# Reshaping a minibinder for the DNA polymerase III chi subunit

The target is the DNA polymerase III chi subunit from Rubellimicrobium.

Target sequence: MPEAFFYQLNGDSPEAVLPRMLDMALGKGWRIEVRGLARDRMERLDLALWGEGGEFRPHGIAGGPHDSEQPILLTVAQGQGDRDCLMALDGAPVSEGEALVAQRVCIVFDGSDPEALSTARTQWKVLTGAGLAARYYMREDGTWSLRQERQARS

Starting binder sequence: MEIEILEEIEEEHPDLMIRNLAEQVLKFLRNRTEEDKETLKRIIKKIKKIYKNYPELDEVFDLFFEFVDE

The two are predicted to dock like this:
Amino acid sequence: MPEAFFYQLNGDSPEAVLPRMLDMALGKGWRIEVRGLARDRMERLDLALWGEGGEFRPHGIAGGPHDSEQPILLTVAQGQGDRDCLMALDGAPVSEGEALVAQRVCIVFDGSDPEALSTARTQWKVLTGAGLAARYYMREDGTWSLRQERQARS
Amino acid sequence: MEIEILEEIEEEHPDLMIRNLAEQVLKFLRNRTEEDKETLKRIIKKIKKIYKNYPELDEVFDLFFEFVDE
Repeated sequence: MPEAFFYQLNGDSPEAVLPRMLDMALGKGWRIEVRGLARDRMERLDLALWGEGGEFRPHGIAGGPHDSEQPILLTVAQGQGDRDCLMALDGAPVSEGEALVAQRVCIVFDGSDPEALSTARTQWKVLTGAGLAARYYMREDGTWSLRQERQARS
Repeated sequence: MEIEILEEIEEEHPDLMIRNLAEQVLKFLRNRTEEDKETLKRIIKKIKKIYKNYPELDEVFDLFFEFVDE
């Protein structure tokens, strides 16, 4: 049953939260797409995901010969939309069709940006209107606080 | 320099992580910066430790270091 999780940041960068989210998703056996809008952000994330410690999270930026093998695929603009988990950054678009076939869609956005907040609210209405279960998390003091939950509709 | 060897590793090596690392080295060679050099050296060292039980890969990691240091 597909779920939509909304992750509101308050000034933090996605690079601060994504590695842990990706490790949890990898632990579920999921194949993941991380979708952004800006190439330079995605290239910085690409290097950051190699990590500093003993992390093992194979990943690559889309457009090379190995895209189908990557458990974590970083995309700039719209990707293939066929993965178990789609993590959308910076207001990257997520269609209803993609959301309905995924195991989870994660919408990561900066709540201190009024346009990002407005975009996320619209996406919440679209995805819950399509019948997805949804959760809304807010970043507080280095942890996630659940603020709202919506049950799936059949 | 034997950049063709690096390109072959990126395209054909059986291990995905080794192919991905070769791609990062090739990308670095096209747009060298001192910050990326030090970052990439740390990454190569880290991955080599993860592969410590595969000494047949030592030559590949040595090759990656050689390209990055030059």

All structures and binding effects described here are computed predictions, not measurements.

## 1. E10K/R42S

Binder E10 hydrogen-bonds through its backbone to target H66, and binder R42 grazes target E52. Does E10K/R42S gain or lose affinity?

It loses predicted affinity, so the starting binder remains the parent sequence. K10 keeps the backbone bond, but S42 leaves the target, and nearby binder K46 loses its hold on target G53 and E55. A looser grip on that loop may be responsible.

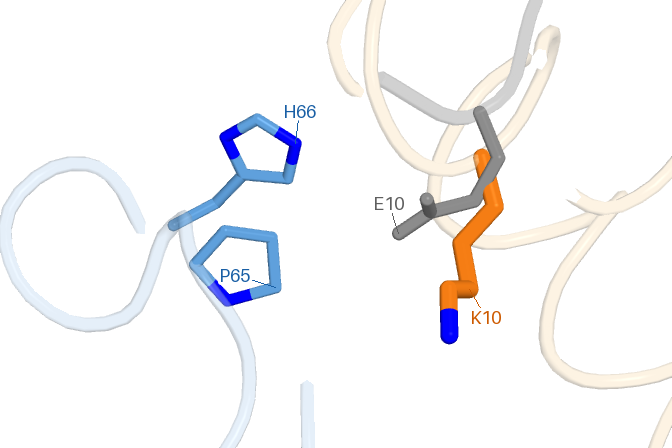
E10K beside target P65 and H66, with the old side chain gray, the new one orange and target residues blue. The close-ups each come from a single predicted structure, whose polar contacts are dashed; only those that persist from model to model count as bonds in the text.

## 2. M17W/I47L

Binder M17 lies against target W50, F56 and P58, and binder I47 also meets W50. Does M17W/I47L push affinity up or down?

Down, and sharply, in the prediction. No reliable bound arrangement emerges. A rigid tryptophan may not fit where flexible methionine does, though the reshaped side chain at 47 could contribute.

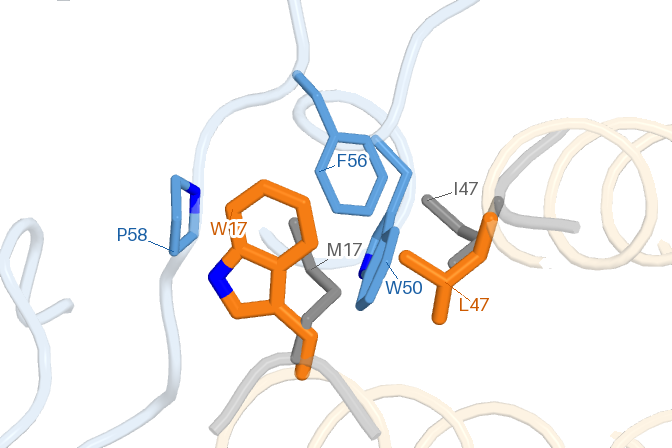
M17W/I47L with target W50, F56 and P58.

## 3. Q24D/K27R

On the binder's second helix, Q24 hydrogen-bonds to target D46 and rests on W50, while K27 forms a salt bridge with the same D46. Is Q24D/K27R a stronger binder than the parent sequence?

Yes, it is predicted to be much stronger, and it becomes the parent sequence. D24 hydrogen-bonds to target W50 and touches L47. R27 keeps the salt bridge and also lies along target E43. Arginine's broad positive group may offset the repulsion between binder D24 and target D46, so the pair could work together.

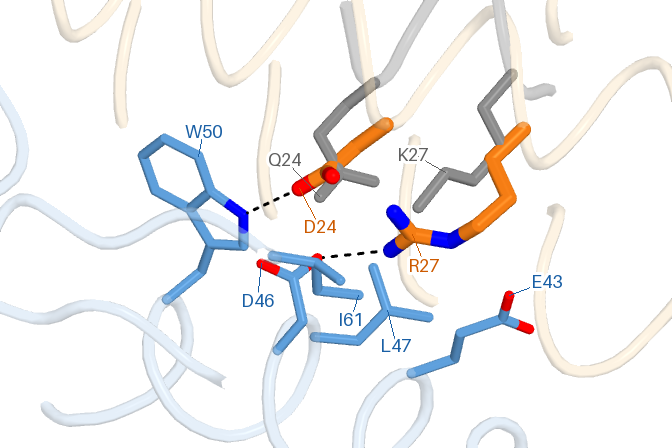
Q24D/K27R with target E43, D46, L47 and W50.

## 4. E10G/K46E

Binder E10 holds target H66 by a backbone bond, and binder K46 hydrogen-bonds to the backbone of target W50 and E52. Would we regret ordering E10G/K46E?

Not really: predicted binding is about unchanged, and the parent sequence stays. Glycine still makes the backbone bond. E46 lets go of the target, but binder L40 and I43 settle against target L47, perhaps compensating.

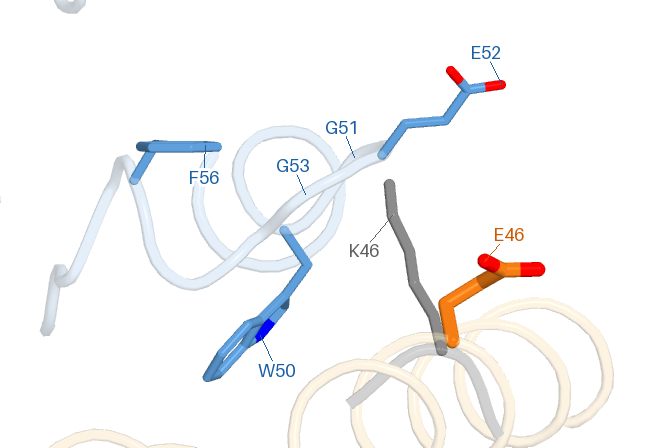
K46E beside target W50, G51, E52 and G53.

## 5. D36Y/L40I

Binder D36 and L40, on the third helix, only brush target L47. Does D36Y/L40I lose or gain affinity?

Neither, by prediction, and it is set aside. Binder Y36, T39 and I43 now lean on target L47, while binder D24 loses touch with it. The contact around this leucine seems rearranged more than improved.

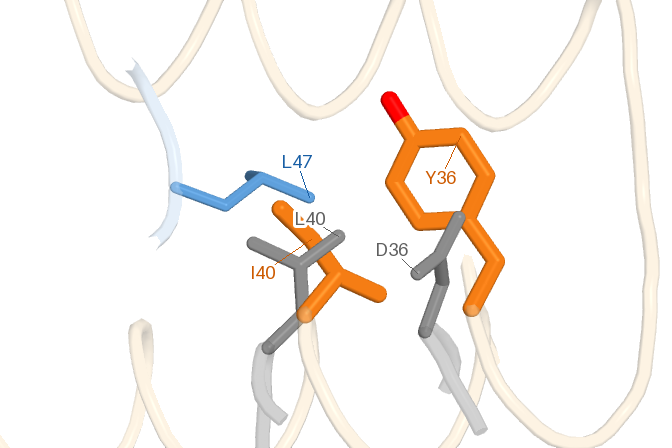
D36Y/L40I around target L47.

## 6. E10D/D24Y

Binder E10 bonds to target H66. Binder D24 touches target L47 and hydrogen-bonds to W50, close to the like charge of D46. Which way does E10D/D24Y move affinity?

Far down, the model says. D10 adds a hydrogen bond to target H66, but Y24 loses the one to W50, and binder R27 comes away from target E43. The bulky ring probably disrupts this cluster, outweighing any relief from repulsion.

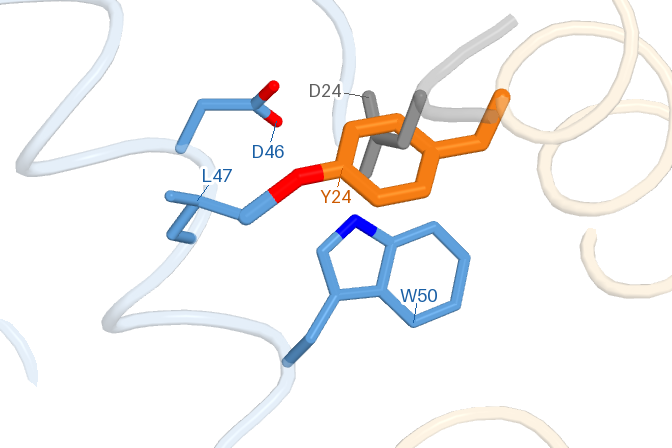
D24Y with target D46, L47 and W50.

## 7. N31K/I47V

Binder N31 hardly reaches target E43, and binder I47 sits against target W50. Does N31K/I47V bind more strongly than the parent sequence?

Yes, it is predicted to, and both mutations are carried forward. K31 forms salt bridges with target D40 and E43, V47 keeps the W50 contact, and binder I43 gains target L47. A long, positive side chain reaching an acidic helix face is the likeliest explanation, although valine's share is unknown.

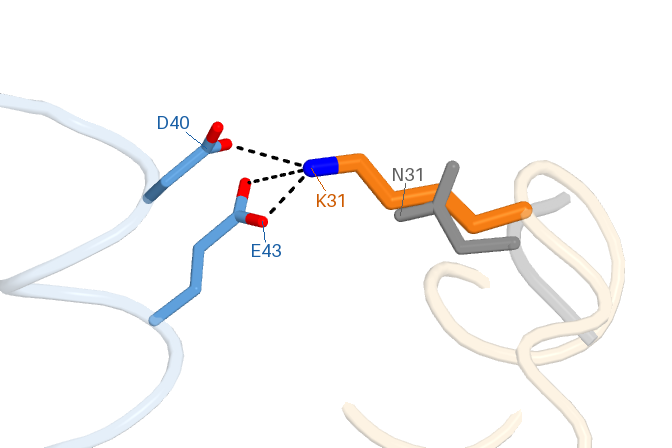
N31K facing target D40 and E43.

## 8. M17V/R19Y/R27H/K31S

Binder M17 touches target W50 and F56, and binder R19 engages target H66 and E69. Binder R27 and K31 form salt bridges with target D46 and with D40 and E43, respectively. Is M17V/R19Y/R27H/K31S an order we would regret?

Probably, since predicted binding worsens. The binder shifts, with V17 keeping its aromatic neighbors, Y19 resting on target P65 and H66, and H27 hydrogen-bonding to target E43. The salt bridges from positions 19, 27 and 31 all vanish, a plausible cost against so acidic a surface.

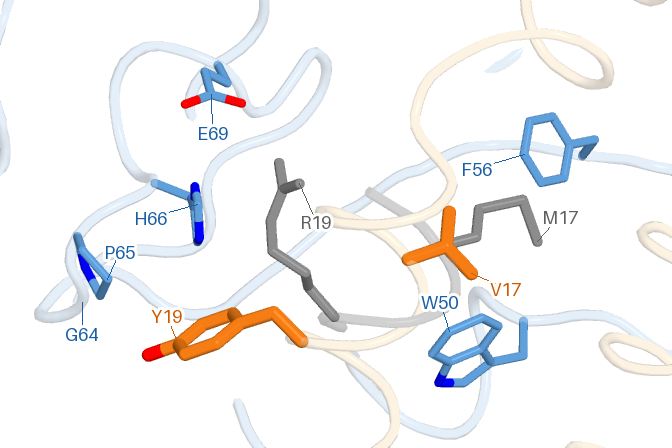
R19Y and M17V with target W50, F56, P65, H66 and E69.

## 9. E11Q/E23D/R27E/K46E

Binder E11 has a backbone bond to target H66, and binder E23 skims target I61. Binder R27 pairs with target D46, while binder K46 grips the target from W50 to G53. Is affinity gained or lost with E11Q/E23D/R27E/K46E?

A great deal of predicted affinity is lost, and the binder cannot be placed with confidence. Both charge reversals put acids near target acids. K46E was tolerated in step 4, so suspicion falls more on R27E.

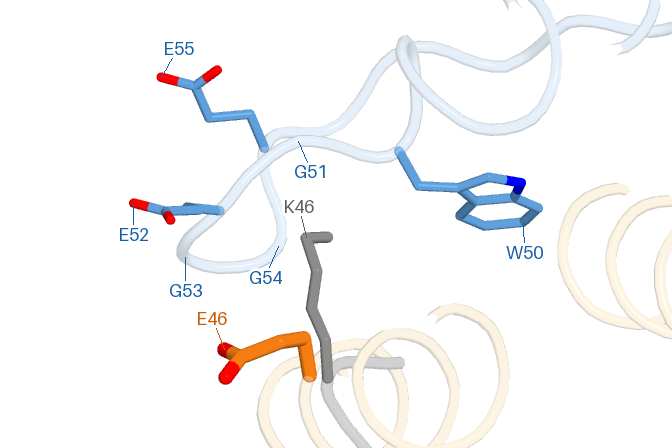
K46E beside the target stretch from W50 to E55.

## 10. R27K/K46E

Binder R27 lies along target E43 and pairs with D46, and binder K46 hydrogen-bonds to the backbone of target W50 and G53. Does R27K/K46E send affinity up or down?

Steeply down, in the model. K27 keeps its charge but loses the salt bridge, E46 touches only target E52, and binder K31 releases target D40. Together with steps 3 and 4, this suggests that position 27 needs arginine's shape as well as its charge, though K46E may cost more in this background.

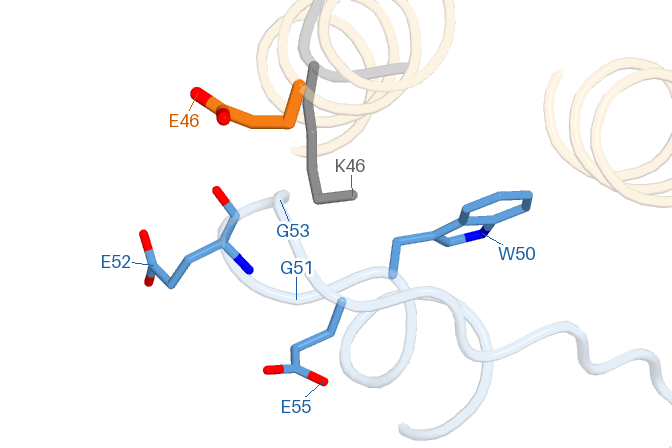
K46E with target W50, G51, E52 and G53.

## 11. M17L/E23D

Binder M17 nestles against target W50 and F56, while binder E23 just reaches target I61. Is M17L/E23D stronger than the parent sequence?

No, the two are predicted to be equivalent, and the parent sequence stays. L17 keeps target W50 and trades F56 for P58, so a similarly sized hydrophobic residue seems acceptable. D23 makes no lasting contact, and binder R19 loses its hydrogen bond to target H66 without evident cost.

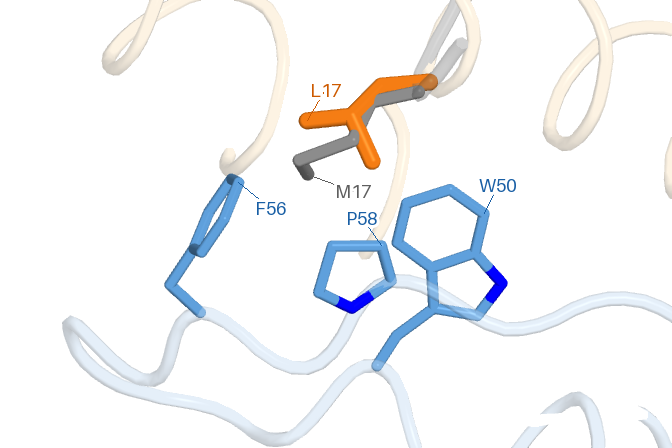
M17L among target W50, F56 and P58.

## 12. E10D/E11Q/L16Y/L21F

Binder E10 and E11 make backbone bonds to target H66. Binder L16 rests on target E69 and Q70, and binder L21 on target W50. Would we be sorry to have ordered E10D/E11Q/L16Y/L21F?

Probably: predicted binding is far worse, with no trustworthy complex. Aromatic rings may crowd the spaces the leucines fill, but no mutation can be singled out.

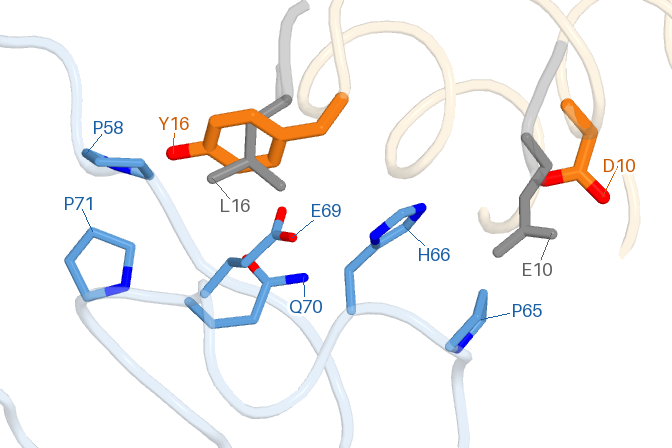
L16Y and E10D near target H66, E69 and Q70.

## 13. R30E/T39I/K46R/I50H

Binder R30 and T39 have no lasting target contact, and binder I50 grazes target E55. Binder K46 hydrogen-bonds to the backbone of target W50 and G53. Does R30E/T39I/K46R/I50H lose or gain affinity?

It gains predicted affinity and becomes the parent sequence. R46 hydrogen-bonds to the backbone of target W50, G51 and G54, and joins binder H50 and V47 against target F56. E30 stays clear, and I39 only brushes the target. Arginine can donate hydrogen bonds in several directions, which plausibly suits this glycine-rich loop, though its effect is not isolated.

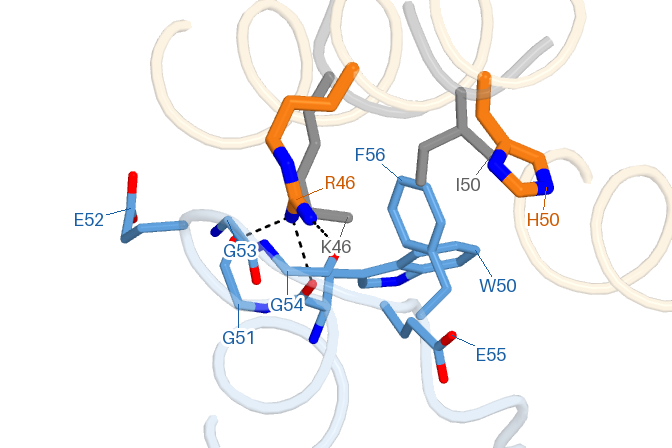
K46R and I50H with target W50, G51, G54 and F56.

## 14. E11L/F65K

Binder E11 now scarcely meets target H66, and binder F65, on the fourth helix, has no steady partner. Does E11L/F65K raise or lower affinity?

Neither, the prediction suggests, so it is not kept. L11 rests on target P65, K65 stays off the interface, and binder E35 gains a salt bridge with target R44. These peripheral contacts appear to add little.

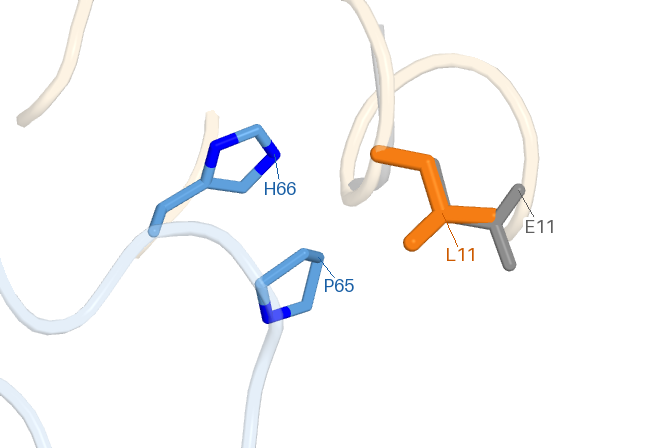
E11L beside target P65 and H66.

## 15. M17F/R19S/D36Y/R46Q

Binder M17 touches target W50 and F56, and binder R46 holds the glycine-rich loop. Binder R19 and D36 form salt bridges with target E69 and R44, respectively. Is M17F/R19S/D36Y/R46Q the stronger binder?

No, it is predicted to be much weaker. F17 spreads onto target R57 and P58, and Y36 lies against target R44 and L47. But those salt bridges disappear, and Q46 keeps only target F56. Extra nonpolar contact apparently cannot replace the polar network.

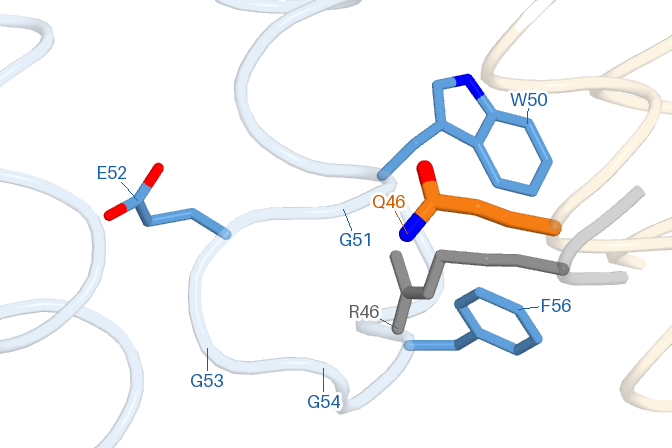
R46Q with target W50, G51, G54 and F56.

## 16. I3L/E11L

Binder I3 has no steady target contact, and binder E11 lightly touches target H66. Is I3L/E11L an order to regret?

Not really, as modelled binding hardly changes, and the parent sequence stays. L3 remains off the interface and L11 again meets target P65. As in step 14, covering this proline brings no apparent benefit.

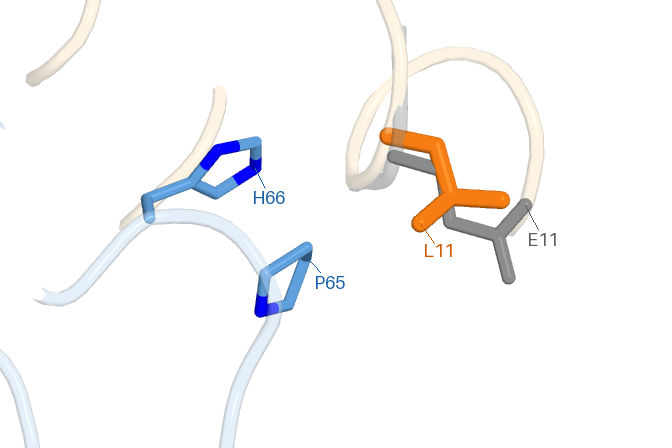
E11L near target P65 and H66.

## 17. M17I/R46M

Binder M17 contacts target W50 and F56, while binder R46 hydrogen-bonds to the backbone of target W50, G51 and G54. Does M17I/R46M gain affinity or lose it?

It loses predicted affinity. M46 still lies along the loop but cannot donate those bonds, and a new one from binder H50 to target G54 does not seem to compensate. I17 trades target F56 for P58, as leucine did harmlessly in step 11, which points tentatively to R46M.

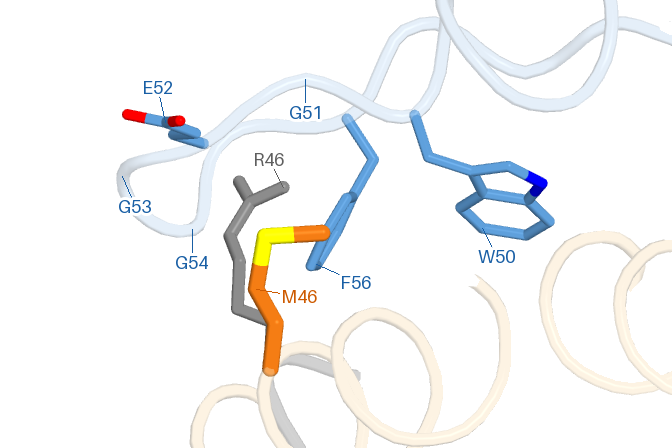
R46M against target W50, G51, E52, G54 and F56.

## 18. L16R/R19H/L40F/R46W

Binder L16 and R19 cover target H66, E69 and Q70 between them. Binder L40 meets target L47, and binder R46 holds the loop. Does L16R/R19H/L40F/R46W push affinity up or down?

Far down, by prediction, with no dependable placement of the binder. Losing both arginines while adding bulky rings may unsettle separate parts of the interface at once.

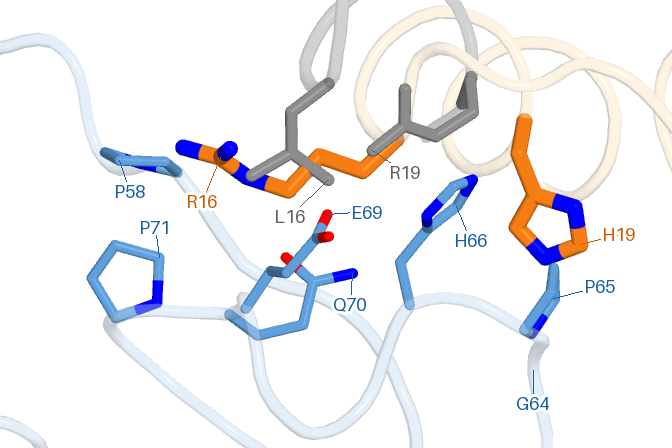
L16R and R19H near target H66, E69 and Q70.

## 19. E23D/E70G

Binder E23 skims target I61, and binder E70, at the chain's end, has no steady contact. Is E23D/E70G stronger than the parent sequence?

No, it is computed to be equivalent and is not kept. Neither new residue holds the target, and binder L40 slips off target L47 at no evident cost. Both mutated positions seem marginal.

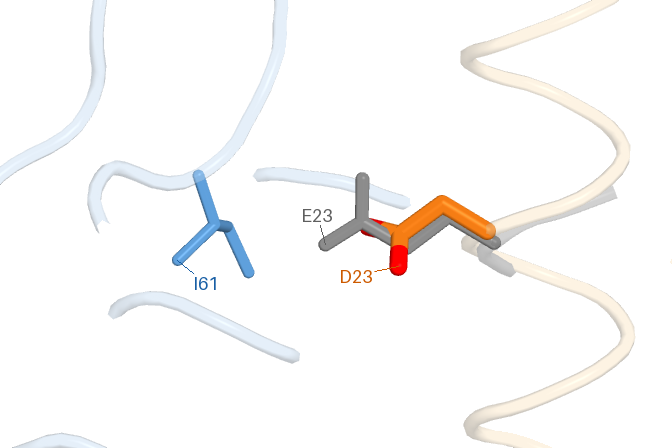
E23D beside target I61.

## What the predictions favor

The best design comes from step 13 and combines Q24D/K27R, N31K/I47V and R30E/T39I/K46R/I50H. Its interface is modelled with confidence, and its predicted binding is far better than the starting binder's.

Final sequence: MEIEILEEIEEEHPDLMIRNLAEDVLRFLEKRTEEDKEILKRIIKRVKKHYKNYPELDEVFDLFFEFVDE

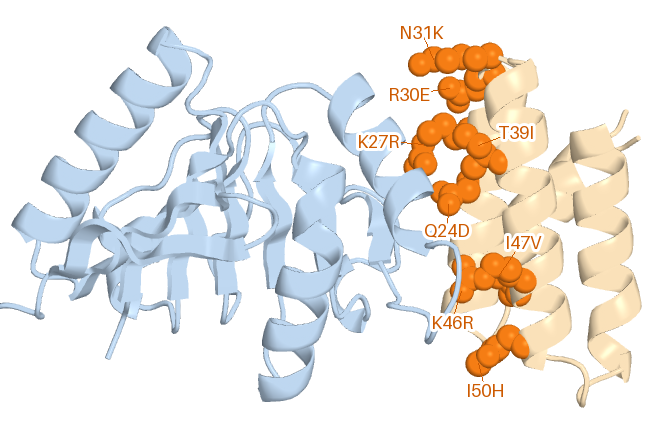
The final complex, with the target pale blue, the binder pale orange and side chains that differ from the start as orange spheres.

The predictions favor moderately sized hydrophobic side chains around target W50: methionine or leucine at binder position 17, with L21, I43 and V47. Binder D24 hydrogen-bonds to that tryptophan, and binder N20, never varied, rests on it while bonding to target H59 and Q70.

Around this center, they favor long, positive side chains. Binder R27 and K31 meet target D40, E43 and D46, and binder R19, beside L16, pairs with target E69. Binder R46 bonds to the backbone of the glycine-rich loop, with binder H50 against target F56. Binder D36 supplies the opposite charge to target R44.

The predictions discourage replacing R19, R27 or R46, or placing large aromatic rings at binder positions 16, 17, 21 and 24, although each such mutation came with others. Binder positions 3, 11, 23, 65 and 70 appear tolerant but offer no predicted gain.